Scientist: The target is a nucleotidyltransferase family protein from Sulfuricurvum sp.: MVATNDILVKLRELKPLLAERYALTRIGLFGSFARNEASESSDIDVVVEMEGKFRSYLEVQDLLEQSLSHKIDLIRLHDHMRPRFKNRILQEALYV

The starting binder is a nanobody, numbered sequentially along its chain: EVQLVESGGGLVQAGGSLRLSCVASGIILSDSVNAWYRQPPGNERDWVATIVKRLTAYADSVKGRFTVSRDNAKNTLYLQMNSLEPEDTATYYCWDLKAMIWGQGTLVTVSS

Computed backbone of the complex, before any changes:
């Protein structure tokens, strides 16, 4: 099973490329891996602040899935999210 | 027995060029994210460039002068360094994200 710290290191290493190519400003881990509750079947929940183009979202999801060799549940933070959902993510996220 | 071996470093005059190589064994580079880092004398290791699939990114200090590439048939990562400056003097390391390993480094010295 992939460890939370290894995921965080890998996200940190990807951050410069994502910043340059997708205007990414923040990236973090949340959900079961951030809570130390992940099982072998858990998806990796990743939160980003980046440009809002749908094509870019799909490209970043694909890149993360291939780079981490895991299924990624990617959430882009934006102003129109439901406030309770956004606040939960912000409280849980481990940003790199 | 995963290994990354850098080569191609040496002494070069300012304005010159060098091409660094990093040969991988025990892993396939095309399945991973690869990066070059450098450690100037007496300083910390700094990020230089990253390649994943067809995408590349560069530190501001090297943008336009350095090019990262891979030859998948040779399982080799390259760094083409042009218009070298004395500030580029460092030991250059390659890194593989999937295996989370470094190479041994290759020294580049740029004389003024």
């Amino acid at each position: 099973m992939v460890a939370t710290n290894d995921i965080l290191v890998k996200l940190r290493e990807l951050k410069p490329l994502l910043a340059e190519r997708y205007a990414l400003t923040r990236i973090g881990l949340f959900g079961s891996f951030a809570r130390n509750e992940a099982s072998e079947s858990s998806d990796i929940d990743v939160v980003v602040e980046m440009e809002g183009k749908f094509r870019s979202y799909l490209e970043v999801q694909d890149l993360l899935e291939q780079s981490l060799s895991h299924k990624i549940d990617l959430i882009r933070l934006h102003d129109h999210m439901r406030p309770r959902f956004k606040n939960r993510i912000l409280q849980e996220a481990l940003y790199v | 027995e995963v290994q990354l071996v850098e080569s191609g470093g040496g002494l070069v005059q300012a304005g010159g060029s060098l091409r660094l190589s990093c040969v991988a064994s025990g892993i396939i580079l095309s399945d991973s994210v690869n990066a070059w880092y450098r450690q100037p004398p007496g300083n910390e290791r700094d990020w230089v460039a990253t390649i994943v699939k067809r995408l590349t990114a560069y530190a501001d200090s090297v943008k336009g002068r350095f090019t990262v590439s891979r030859d998948n048939a040779k399982n080799t990562l390259y760094l083409q360094m042009n218009s070298l400056e004395p500030e580029d003097t460092a030991t250059y390391y390659c890194w593989d994200l999937k295996a989370m390993i470094w190479g041994q480094g290759t020294l580049v010295t740029v004389s003024s």

Colleague: All structures and binding outcomes here come from computation, not experiment.

Scientist: Binder Y58 in CDR2 grazes target E20, and L97 in CDR3 rests against target K10 and L14. How would Y58H+L97F change engagement?

Colleague: It is predicted to weaken engagement, so the starting design remains the template, the design we build on. No reliable pose emerges, and neither substitution can be blamed alone.

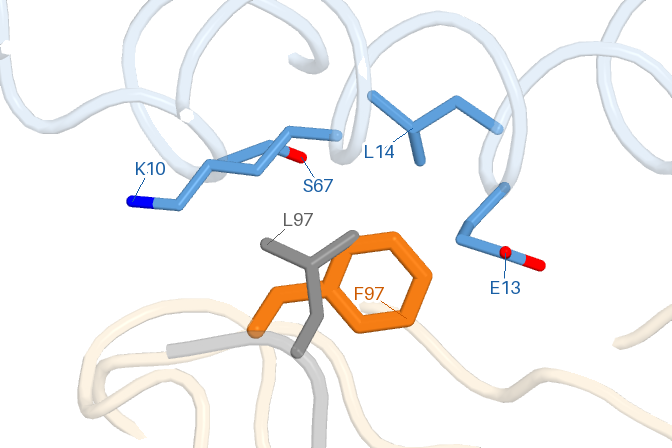
L97F beside target K10, E13, L14 and S67, with the old side chain gray, the new one orange and target residues blue. Only one of the repeated predictions is pictured each time, with dashes for its possible hydrogen bonds; the text follows the consensus of the predictions, so the two can differ.

Scientist: Binder L55 in CDR2 lies against target R21. Is L55R worth it?

Colleague: Probably not; binding is predicted to fall sharply. The pose is uncertain, but a positive charge beside the target's arginine could be repelled.

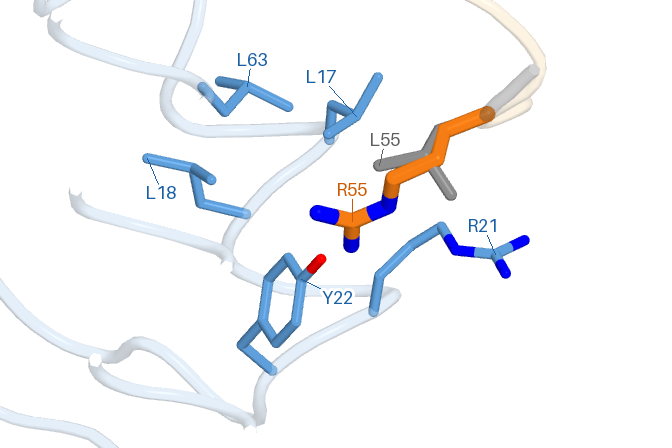
L55R overlaid on the template's pose, near target L17, R21 and Y22.

Scientist: Binder T50 in CDR2 touches target L17, while L97 meets target K10 and L14. What would you anticipate from T50V+L97I?

Colleague: A large predicted decline, with no dependable pose. Losing a hydroxyl at 50 or moving the branch point at 97 might disturb the fit.

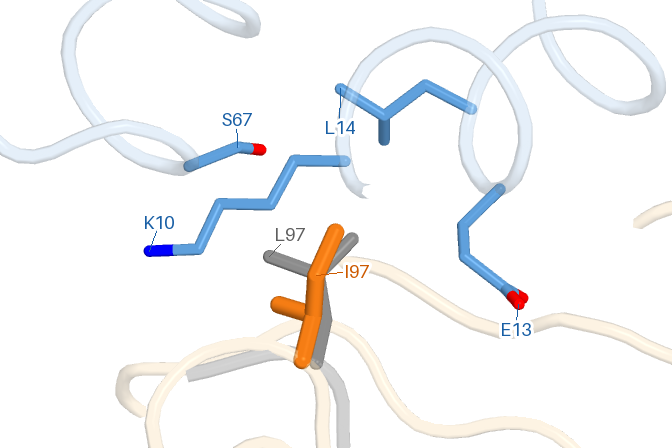
L97I with target K10, E13, L14 and S67.

Scientist: Binder A57 in CDR2 contacts target L17 and E20, and L97 still meets target K10 and L14. Does A57L+L97F weaken or strengthen the grip?

Colleague: It greatly strengthens the predicted grip and becomes the template. L57 packs against target L17 and R21. F97 covers target K10, E13, L14 and S67, with a backbone hydrogen bond to K10. Elsewhere, binder V33 shifts from target L14 to Q66, and binder K53 loses its hydrogen bond to Q66. The larger side chains probably cover the helices better. Since L97F also appears in the first round, its accompanying substitution evidently matters.

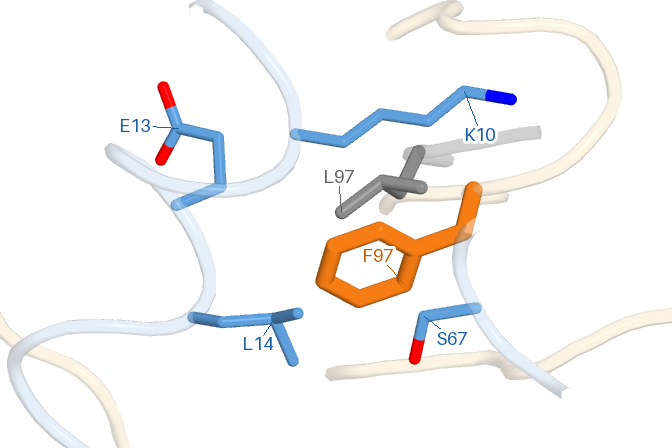
L97F among target K10, E13, L14 and S67.

Scientist: How would F97N change engagement, replacing that ring against target K10, E13, L14 and S67?

Colleague: Predicted engagement is much weaker, and the binder cannot be placed reliably. Small, polar asparagine probably cannot replace the ring's broad nonpolar surface.

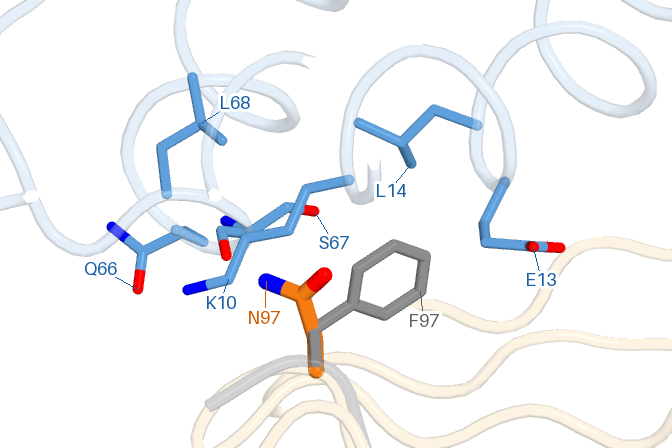
F97N overlaid on the template's pose, near target K10, E13, L14 and S67.

Scientist: Binder M100 in CDR3 lies along target D6, V9 and K10. Is M100V worthwhile?

Colleague: Probably not; a steep fall in binding is expected. Valine touches the same residues, and binder W95 gains contact with target V9, so the contacts don't explain the loss.

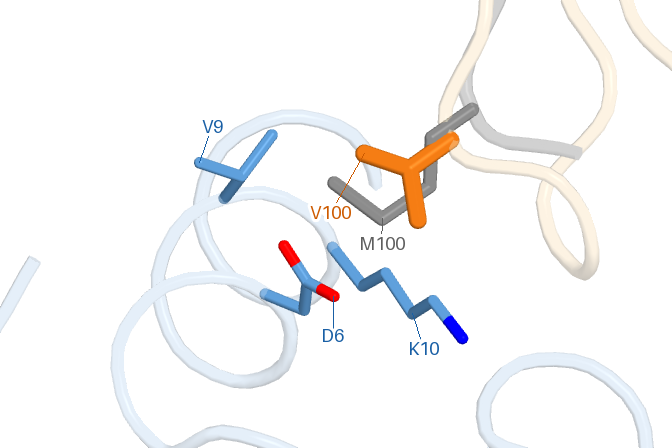
M100V with target D6, V9 and K10.

Scientist: Binder F97 and M100 both touch target K10, along with target L14 and V9 respectively. What would you expect from F97L+M100Q?

Colleague: A large decline in computed binding, without a trustworthy pose. Removing the ring, adding a polar amide, or both could be responsible.

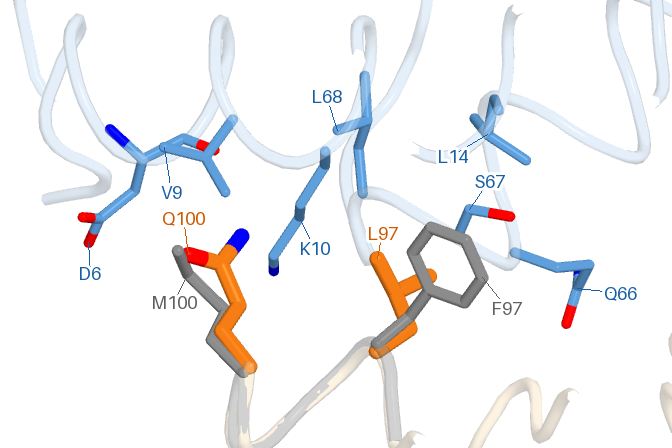
F97L+M100Q overlaid on the template's pose, near target D6, V9, K10 and L14.

Scientist: Does M100Q alone, where methionine meets target D6, V9 and K10, loosen or tighten the grip?

Colleague: It loosens the predicted grip greatly, even with F97 retained. The pose is unresolved, but glutamine is about as long as methionine, suggesting that length alone is insufficient.

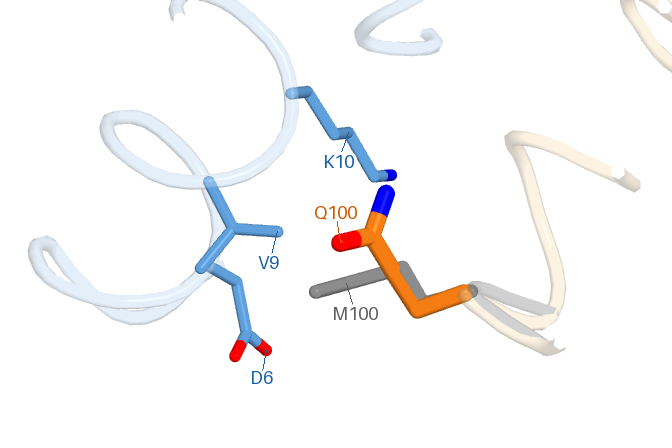
M100Q overlaid on the template's pose, near target D6, V9 and K10.

Scientist: How would M100H change engagement at that same target patch?

Colleague: Modelled engagement weakens severely, again with no clear placement. A rigid, polar ring may follow the helix less well than flexible methionine.

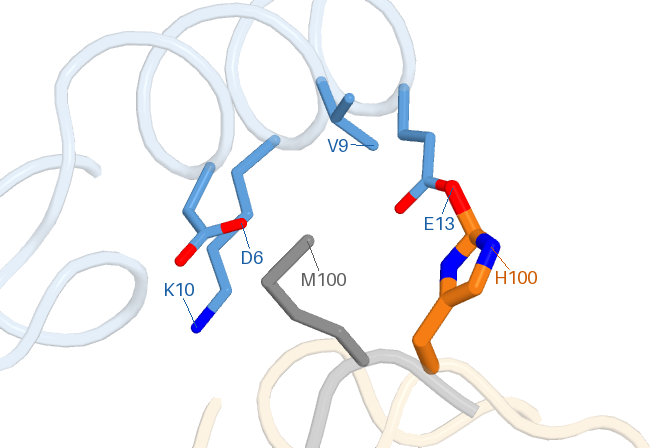
M100H with target D6, V9, K10 and E13.

Scientist: Back to binder F97, against target K10, E13, L14 and S67. Is F97I worth trying?

Colleague: Probably not; predicted binding drops a long way. No convincing pose appears. Isoleucine is hydrophobic too, so I infer that size or flatness also matters.

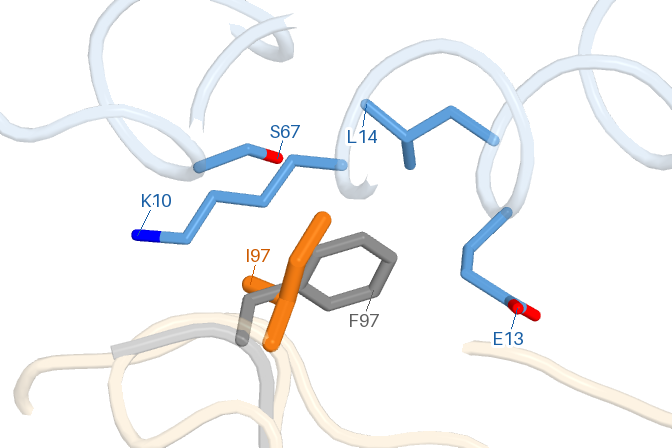
F97I with target K10, E13, L14 and S67.

Scientist: Binder V33 in CDR1 touches target Q66 and S67, and L57 touches target L17 and R21. What do you anticipate from V33L+L57G?

Colleague: A large predicted decline. L33 contacts target L14 instead, while G57 only brushes target L17 and E20. Target E20 regains a salt bridge with binder K63 but loses a backbone hydrogen bond with binder D60. Lost packing at 57 is a plausible cause, though V33L may contribute.

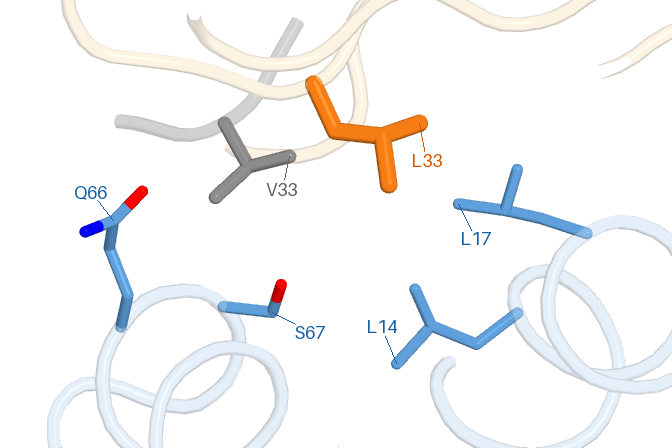
V33L with target L14, L17, Q66 and S67.

Scientist: Does L57Y, replacing the leucine against target L17 and R21, weaken or strengthen the grip?

Colleague: It strengthens the predicted grip and joins the template. Tyrosine touches the same two residues, so the contacts offer no clear explanation. Its broad ring may fit the target's leucine and arginine more snugly.

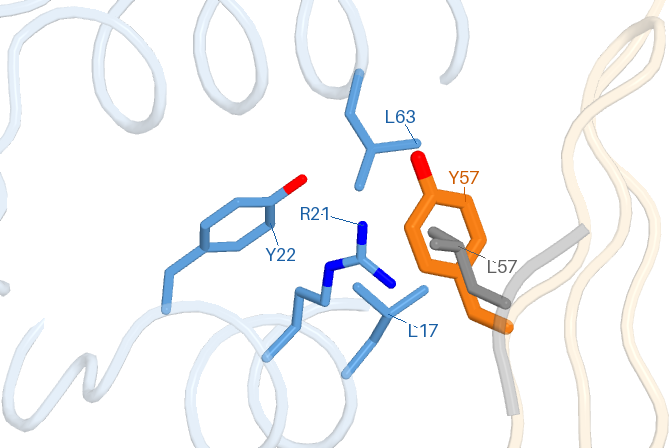
L57Y with target L17, R21, Y22 and L63.

Scientist: Binder T50 meets target L17, and F97 spans target K10, E13, L14 and S67. How would T50A+F97Y change engagement?

Colleague: It weakens predicted engagement considerably and leaves the pose in doubt. Alanine may sacrifice packing, or tyrosine's hydroxyl may be awkward to bury; this round cannot separate them.

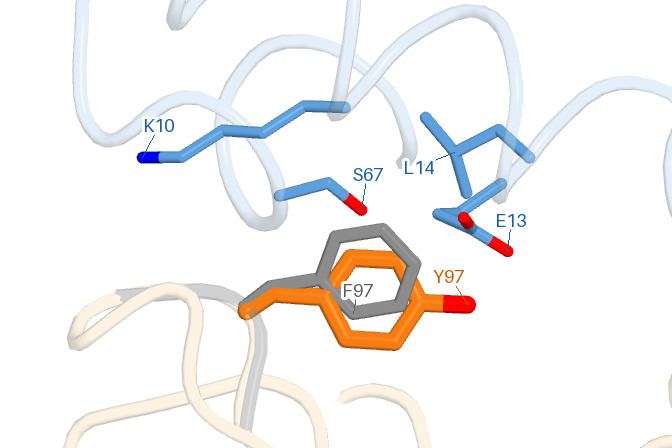
F97Y overlaid on the template's pose, near target K10, E13, L14 and S67.

Scientist: Binder V52 in CDR2 sits against target Q66. Is V52T worth it?

Colleague: Probably, yes. A gain in binding is predicted, and it enters the template. T52 only skims target L63 and Q66, but its binder neighbours gain contacts: K53 makes a backbone hydrogen bond to target Q66, R54 a salt bridge with target D62, and Y57 a hydrogen bond to target Y22. Swapping a methyl for a hydroxyl may let the loop settle differently.

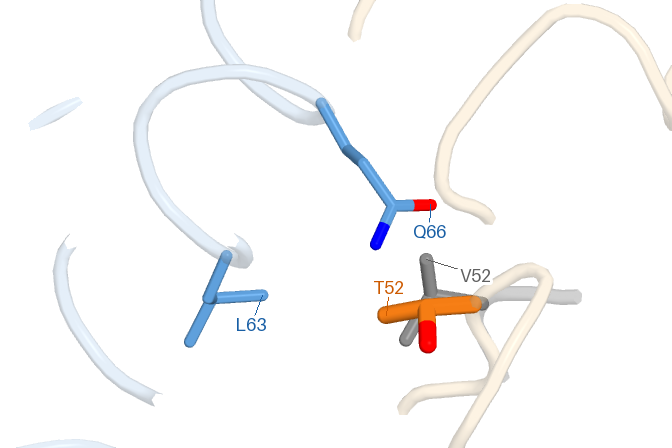
V52T with target L63 and Q66.

Scientist: Binder Y57 now contacts target L17, R21, Y22 and L63, while M100 meets target D6, V9 and K10. What would you expect from Y57A+M100K?

Colleague: A steep predicted decline, with no credible pose. Alanine removes the ring and its hydrogen bond, and lysine could repel target K10. Either might account for it.

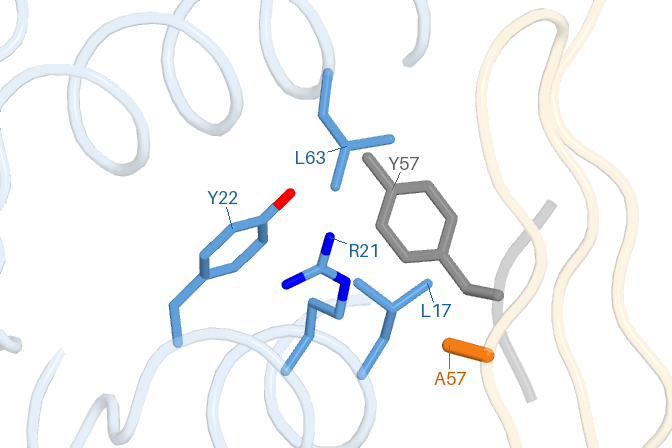
Y57A with target L17, R21, Y22 and L63.

Scientist: Binder T50 still touches target L17. Does T50F loosen or tighten the grip?

Colleague: Neither; the predicted grip is essentially unchanged, and the template keeps threonine. F50 reaches target L14 as well as L17, and binder W47 gains a hydrogen bond to target E20. These added contacts bring no evident benefit.

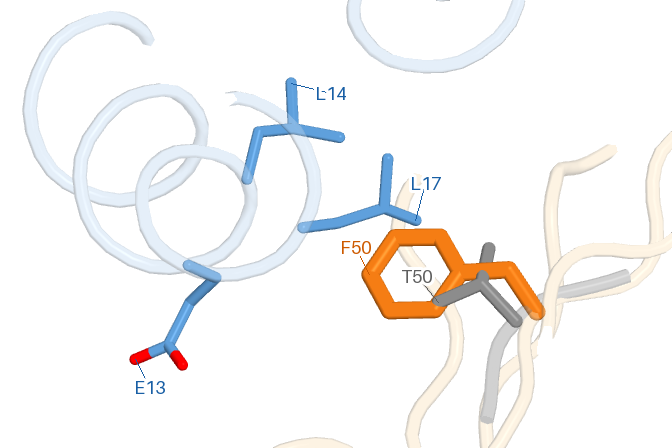
T50F with target E13, L14 and L17.

Scientist: Which design comes out best overall?

Colleague: The one carrying V52T+A57Y+L97F, with a confidently modelled interface and far better predicted binding than the start: EVQLVESGGGLVQAGGSLRLSCVASGIILSDSVNAWYRQPPGNERDWVATITKRLTYYADSVKGRFTVSRDNAKNTLYLQMNSLEPEDTATYYCWDFKAMIWGQGTLVTVSS

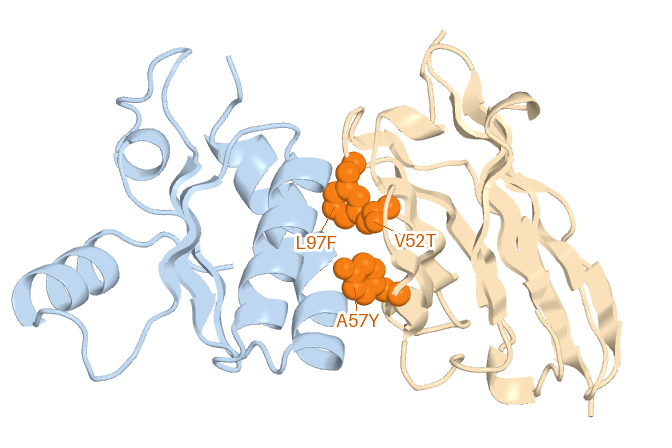
The final complex, with the target pale blue, the binder pale orange and the V52T+A57Y+L97F side chains as orange spheres.

Scientist: So what does this target want from a binder?

Colleague: The predictions favor broad side chains against its helices. In the binder, that means phenylalanine at 97 over target K10, E13, L14 and S67, and tyrosine at 57 against target L17, R21 and L63, hydrogen bonding to Y22. Flexible, nonpolar methionine at 100 suits target D6, V9 and K10. Small, polar threonine at 52 seems to help its neighbours reach target D62 and Q66, while binder framework residues Y37 and W47 add contacts along target E13 to E20.

They disfavor arginine at binder position 55, asparagine or isoleucine at 97, and valine, glutamine or histidine at 100. Shrinking 57 also looks unfavorable, though that evidence comes only from paired substitutions. Position 50 accepts a ring, but with no predicted gain.